# Antibody Fv substitutions against a DUF2218 domain-containing protein

Target, a DUF2218 domain-containing protein from Actinomycetes (residues unprefixed): MPHHLLTAHADVATDAPARYAKQLLAHLGRKLEFTTHGATSTARIGDATAEVTIGDGVLTLRATSADEQGLATVEDVLGRHLESFGQRAGLVVTWVRTPTVDAEEPA

Starting Fv (heavy chain H:, light chain L:, each numbered sequentially): VH: QVQLVQSGAEVKKPGASVKVSCKAFGYTFTDYSMHWVRQAPGQGLEWVGWIELLIDWTNYAQKFQGRVTMTRDTSISTAYMELSRLRSDDTAVYYCAREDRRKRKFDIWGQGTMVTVSS VL: DIQMTQSPSSVSASVGDRVTIACRASESVRDYLNWYQQRPGKAPQLLIYAASNLHSGVPSRFSGSGSGTDFTLTINSLQPEDFATYYCQQSRHSPLTFGGGTKLEIK

Structure prediction before any mutation:
Amino acid sequence: MPHHLLTAHADVATDAPARYAKQLLAHLGRKLEFTTHGATSTARIGDATAEVTIGDGVLTLRATSADEQGLATVEDVLGRHLESFGQRAGLVVTWVRTPTVDAEEPA
Amino acid sequence: QVQLVQSGAEVKKPGASVKVSCKAFGYTFTDYSMHWVRQAPGQGLEWVGWIELLIDWTNYAQKFQGRVTMTRDTSISTAYMELSRLRSDDTAVYYCAREDRRKRKFDIWGQGTMVTVSS
Amino acid sequence: DIQMTQSPSSVSASVGDRVTIACRASESVRDYLNWYQQRPGKAPQLLIYAASNLHSGVPSRFSGSGSGTDFTLTINSLQPEDFATYYCQQSRHSPLTFGGGTKLEIK
């Protein structure tokens, strides 16, 4: 059962990454417990992990899970809410699945 | 064989609540999300909200916030939608529909549950 | 909310005809546009997803095109079972919204 950790990310171009991160985290934080370290905020959604990272001109979403269903759940929750908040700005969330990595390796 | 089977028609008075069930057959229930869509007599389709079935995460259309609750019981592969403080303009057929999360499509629909609210 | 405008609201046609139905979104939905068929007294059924992809089991006489704000459903060589109401639906932003429907009637 090795190598079951699945990952995906979406780099969302925006001129207001901190504002959208604040909106997303405030909304999701009503049900999820985010812990912030530097520019990255992390929470669990079920057994999966959601990350929101504020970059220069970009907001990066990451999903990590042991199975496909958990990964899809994080993608759905993060992606749909961010696209909704960024509707007028035309924000696009496009998920890129990465190759399976060892569960013990850093992302 | 893949199907969604909903509970039977309901007749309610204004101010009451209704809870519609939607039981999944022939597939792994938590592999999909579940959406609820209603259709008033002679009218079009209106989205009510969705629930992620692997976890209890919900998102409701604003007009239903505070009146709708979507839940699920994964042990019996059943989703529920409860609508409270019913009024006559809530009279509609209520559908559940599963969604393929990645393709964002409703590929299987329940047969619909008629909810009639009459004064 | 994204408004979805369908035209025409109804159309009369004969078996063997080609029919087109238009759907316009009030803002870009990219290719997150689905088409459903609803026969009288029945639940909607998926025809097209992601603007142009034919759902499994749907006859090839159905096709979809468009992106952004303007979309078209085309039915070539109408059959008796095609007389129904057709709905477009955007799946990009909450709340998910449907067009008002196009009723296709036998002439």

All structures and outcomes here are model predictions, not experimental measurements.

## Candidate 1: H:p.Asp31Pro

For the H:p.Asp31Pro variant, predicted binding strength grows greatly over the start, making it the incumbent. This CDR-H1 position keeps its contact with Gln69 and adds a backbone hydrogen bond to Thr73. Hydrogen bonds also form from H:Tyr32 to Gln69 and from H:Glu52 to His81. Proline may restrain the loop in a shape that suits this design.

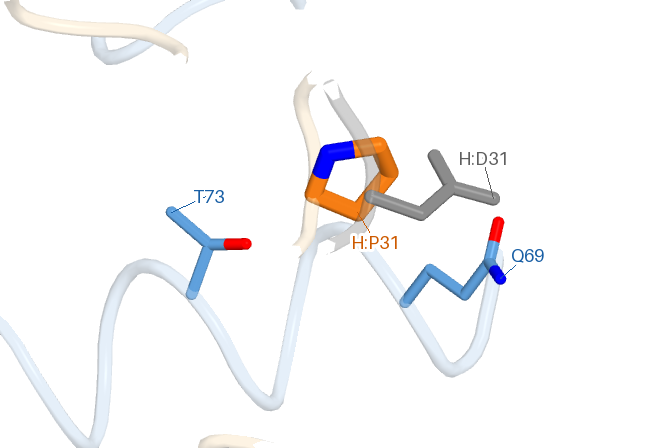
H:p.Asp31Pro, with the old side chain in gray (overlaid on the new pose), the new one in orange, and target Gln69 and Thr73 in blue. Throughout, dashed lines are the polar contacts of just the one model drawn; a bond that most other predictions lack is treated as absent in the text.

## Candidate 2: L:p.His93Asn

Introduced into the incumbent, L:p.His93Asn compromises predicted affinity and is dropped. The CDR-L3 histidine rests against Gln87, whereas asparagine hardly reaches it. The smaller side chain probably offers too little packing surface.

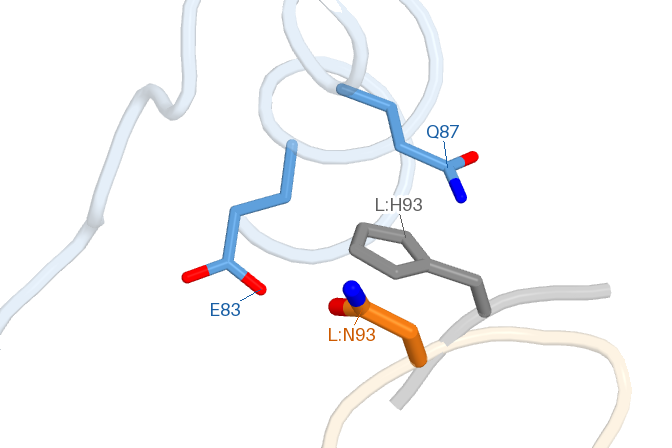
L:p.His93Asn beside target Glu83 and Gln87.

## Candidate 3: H:p.Pro31Glu

The computed effect of H:p.Pro31Glu is unfavorable for binding, so proline stays. Glutamate only grazes Gln69, and the backbone bond to Thr73 disappears. The pose shifts, and H:Tyr32 and H:Glu52 lose their hydrogen bonds, suggesting a cost spread beyond the substituted residue.

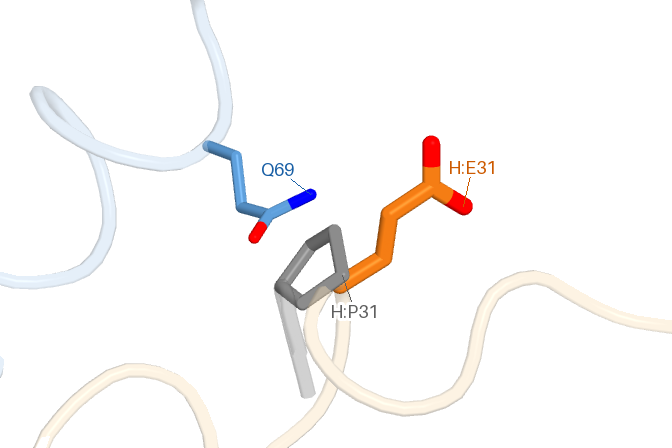
H:p.Pro31Glu near target Gln69, with the old binder overlaid on the new pose.

## Candidate 4: L:p.His93Gln

What L:p.His93Gln does is sharply reduce predicted binding, and the incumbent stands. Glutamine lies against Gln87 as histidine does, so local contacts do not explain the drop. Hydrogen bonds lost elsewhere, from H:Tyr32 to Gln69 and H:Glu52 to His81, may contribute.

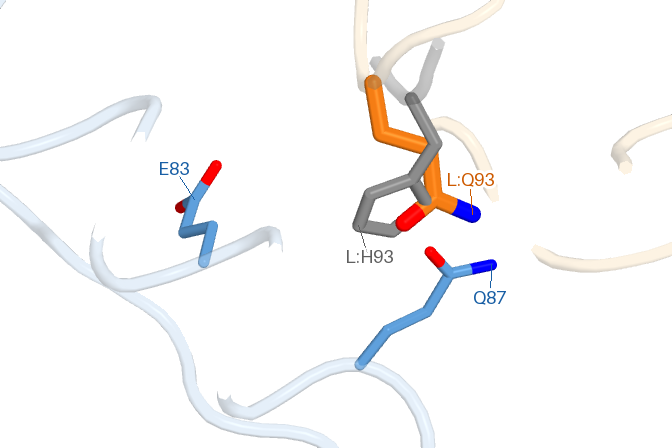
L:p.His93Gln with target Glu83 and Gln87.

## Candidate 5: H:p.Trp57Leu

For the H:p.Trp57Leu variant, modelled binding strength grows, and it becomes the incumbent. The CDR-H2 tryptophan touches His27, Arg30, Lys31 and His81, while leucine retains only Arg30 and Lys31. However, H:Ile55 now meets Leu32, H:Asp56 meets Lys31, and H:Asn59 hydrogen-bonds to His27. A smaller hydrophobic residue plausibly lets the surrounding loop settle closer.

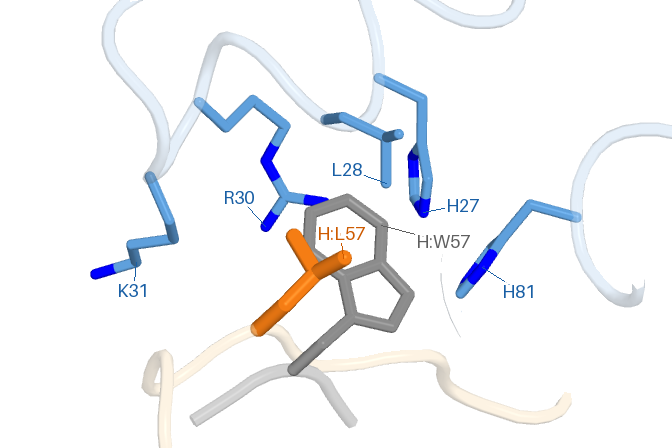
H:p.Trp57Leu among target His27, Leu28, Arg30, Lys31 and His81.

## Candidate 6: H:p.Arg101His

With H:p.Arg101His introduced, predicted affinity is roughly conserved, and the incumbent remains. In CDR-H3, arginine contacts Thr73 and forms a salt bridge with Asp76, whereas histidine simply rests on Asp76. New contacts from H:Asp56 to Lys31 and H:Leu57 to His81 may offset the loss.

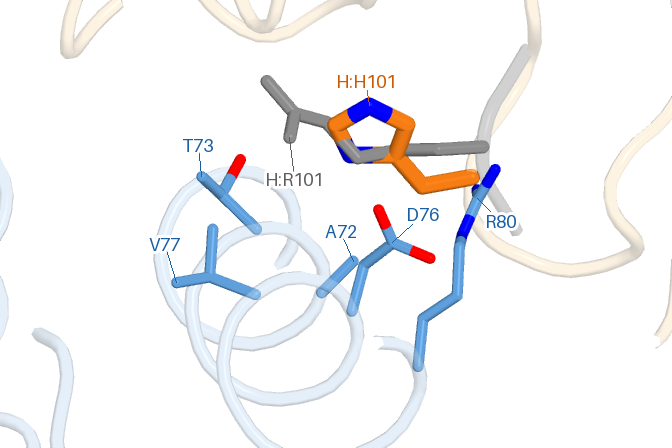
H:p.Arg101His near target Thr73, Asp76 and Arg80.

## Candidate 7: H:p.Glu52Tyr

H:p.Glu52Tyr has a favorable predicted effect on binding and is carried forward. The CDR-H2 glutamate hydrogen-bonds to His81. Tyrosine instead bonds to Asp76 and lies against Asp76, Val77 and His81. Covering this helix face while removing a negative charge near Asp76 apparently outweighs a lost salt bridge between H:Arg104 and Glu83.

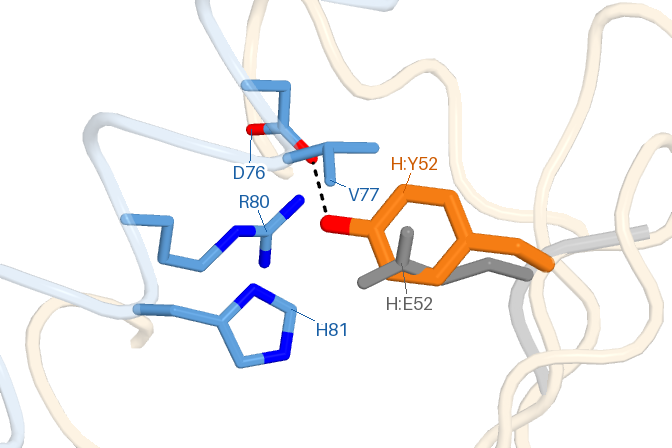
H:p.Glu52Tyr with target Asp76, Val77, Arg80 and His81.

## Candidate 8: H:p.Pro31Asp

H:p.Pro31Asp essentially leaves predicted binding as it was, and proline is retained. The restored aspartate keeps the Gln69 contact and adds a backbone hydrogen bond to it. Proline's earlier advantage thus seems to depend on context, fading once CDR-H2 has changed.

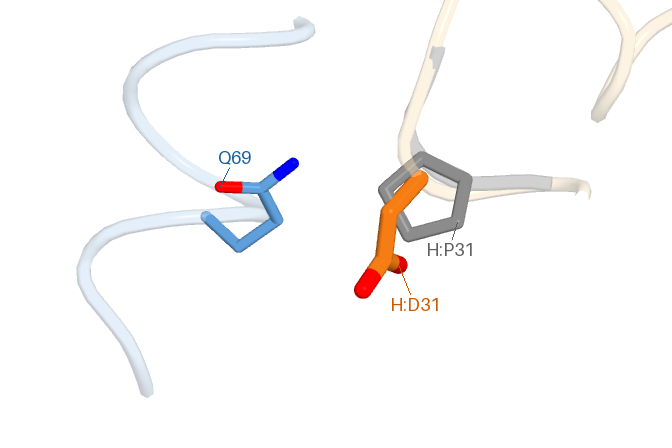
H:p.Pro31Asp beside target Gln69.

## Candidate 9: H:p.Tyr52His

For the H:p.Tyr52His variant, computed binding strength shrinks, so tyrosine stays. Histidine gives up the Asp76 hydrogen bond and the broad packing, merely brushing Thr73 and Val77. Its smaller, more polar ring probably fills this site poorly.

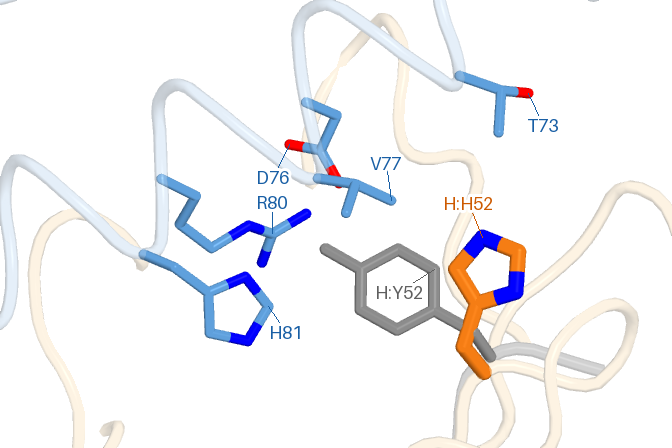
H:p.Tyr52His among target Thr73, Asp76, Val77 and His81.

## Candidate 10: H:p.Arg104Glu

Introduced into the incumbent, H:p.Arg104Glu severely compromises expected affinity and is discarded. The CDR-H3 arginine leans on Arg80 despite their shared charge. Glutamate loses that contact and sits close to Asp76, so lost packing and repulsion between carboxylates are likely causes.

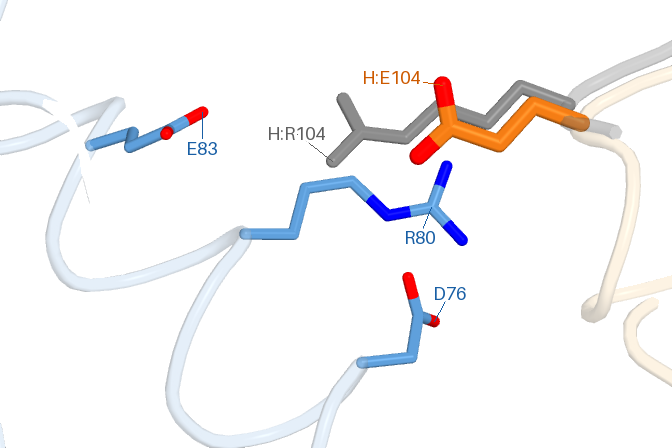
H:p.Arg104Glu near target Asp76, Arg80 and Glu83.

## Candidate 11: L:p.His93Gln

In the current incumbent, L:p.His93Gln is predicted to be unfavorable for binding and is again rejected. Histidine now touches both Glu83 and Gln87. Glutamine gains a hydrogen bond to Gln87 but loses Glu83, suggesting that the flat ring matters more than an added polar bond.

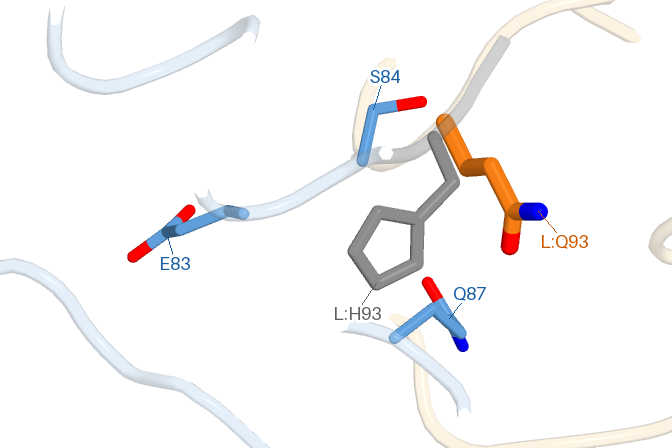
L:p.His93Gln beside target Glu83, Ser84 and Gln87.

## Candidate 12: H:p.Arg102Ser

What H:p.Arg102Ser does is leave modelled binding about where it was, and it is not adopted. Arginine in CDR-H3 rests on Ala72, which serine scarcely reaches. That contact appears to contribute little.

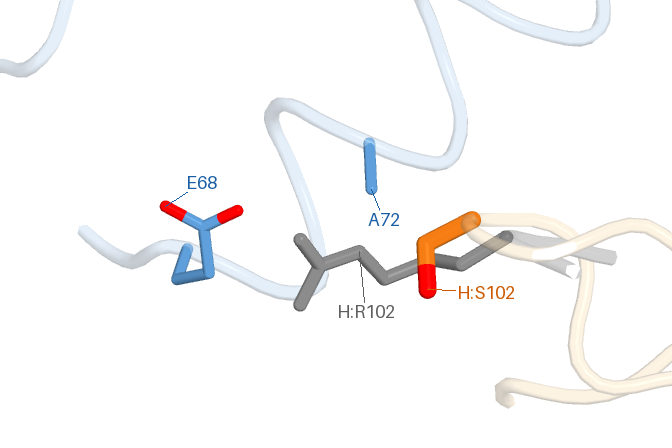
H:p.Arg102Ser with target Glu68 and Ala72.

## Candidate 13: H:p.Arg101His

For the H:p.Arg101His variant, predicted binding strength now grows, giving a new incumbent. Histidine preserves arginine's hydrogen bond to Thr73 and its packing against Thr73 and Asp76, and adds Ala72. Elsewhere, L:Arg92 gains a salt bridge with Glu83. Unlike in candidate 6, the outgoing arginine has no Asp76 salt bridge to surrender, which may explain the different result.

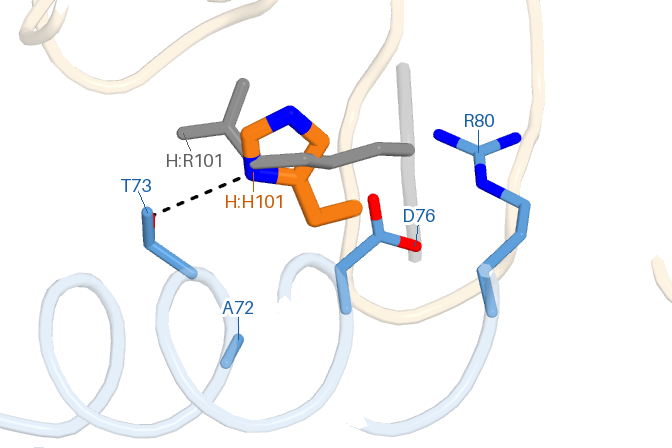
H:p.Arg101His among target Ala72, Thr73, Asp76 and Arg80.

## Candidate 14: H:p.Leu57Thr

Introducing H:p.Leu57Thr gives a much lower predicted affinity, so leucine stays. Leucine sits against Lys31, while threonine only skims His27, Lys31 and His81. H:Asn59 also loses its hydrogen bonds to both histidines. Taken with the tryptophan result, this suggests a preference for intermediate hydrophobic bulk.

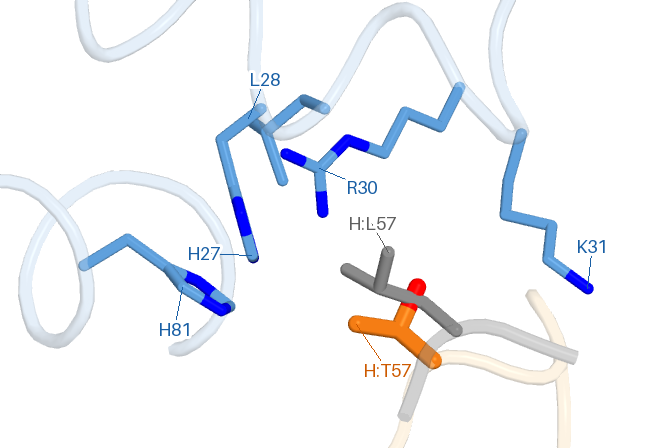
H:p.Leu57Thr near target His27, Lys31 and His81.

## Candidate 15: H:p.Tyr52Phe

The computed effect of H:p.Tyr52Phe is about neutral for binding, and tyrosine is kept. Lacking the hydroxyl, phenylalanine loses the Asp76 hydrogen bond and settles against Ile45, Thr73 and Val77. H:His101 switches its hydrogen bond from Thr73 to Asp76. The large ring therefore seems more important than its hydroxyl.

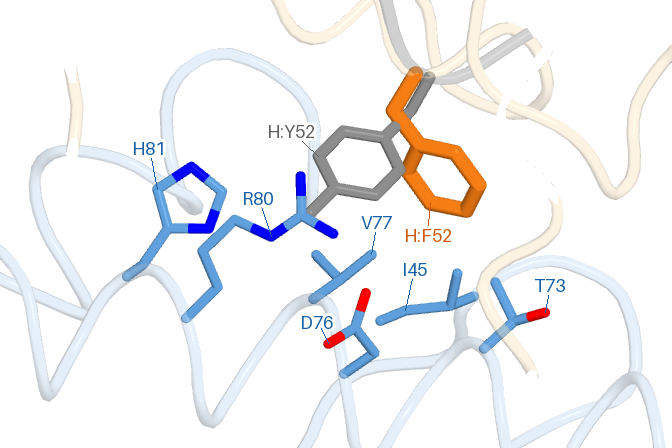
H:p.Tyr52Phe with target Ile45, Thr73, Asp76 and Val77.

## Candidate 16: H:p.Thr58Val

H:p.Thr58Val leaves predicted binding basically unchanged and is not carried forward. The CDR-H2 threonine makes a backbone hydrogen bond to Arg30, whereas valine has only a marginal contact with His27. That bond appears dispensable.

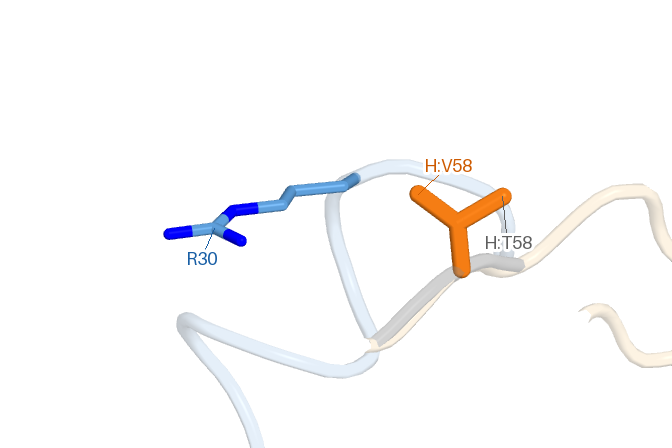
H:p.Thr58Val beside target Arg30.

## Combined design: H:p.Asp31Pro + H:p.Glu52Tyr + H:p.Trp57Leu + H:p.Arg101His

Candidate 13 is the best design overall, with a confidently modelled interface and far stronger predicted binding than the start. Its light chain is unchanged.

Final sequence: VH: QVQLVQSGAEVKKPGASVKVSCKAFGYTFTPYSMHWVRQAPGQGLEWVGWIYLLIDLTNYAQKFQGRVTMTRDTSISTAYMELSRLRSDDTAVYYCAREDHRKRKFDIWGQGTMVTVSS VL: DIQMTQSPSSVSASVGDRVTIACRASESVRDYLNWYQQRPGKAPQLLIYAASNLHSGVPSRFSGSGSGTDFTLTINSLQPEDFATYYCQQSRHSPLTFGGGTKLEIK

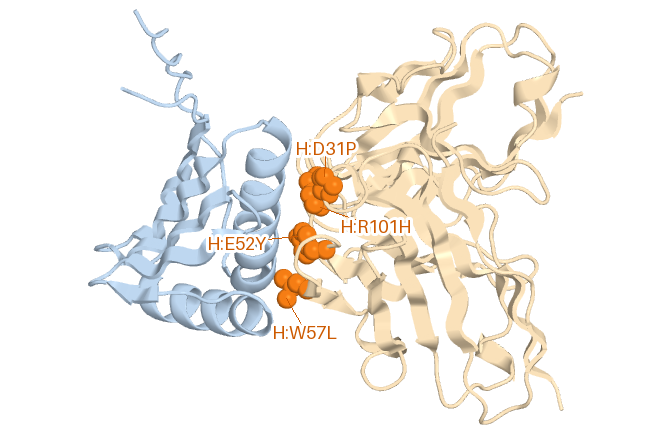
The whole final complex, with the target in pale blue, the binder in pale orange and side chains that differ from the start as orange spheres.

## What the predictions favor

The predictions favor close packing along the target's helical face from Ala72 to Gln87. H:52 prefers a large aromatic ring against Val77, either tyrosine or phenylalanine. H:101 favors histidine against Ala72, Thr73 and Asp76, though its advantage appears only with H:Tyr52 present. H:104 prefers arginine to glutamate, and in the final model this arginine touches Arg80 and forms a salt bridge with Asp76. L:93 favors histidine against Glu83 and Gln87.

Beside Lys31, H:57 is best served by leucine, a medium-sized hydrophobic residue that appears to support its neighbors' contacts. H:31 accepts proline or aspartate once CDR-H2 has changed, while H:58 and H:102 tolerate the substitutions tried. Salt bridges from H:Glu99 to Arg80 and from L:Arg30 and L:Arg92 to Glu83 also feature in the final model, but their contributions are untested.

The predictions argue against glutamate at H:31, H:52 or H:104, histidine at H:52, threonine or tryptophan at H:57, and either amide side chain at L:93.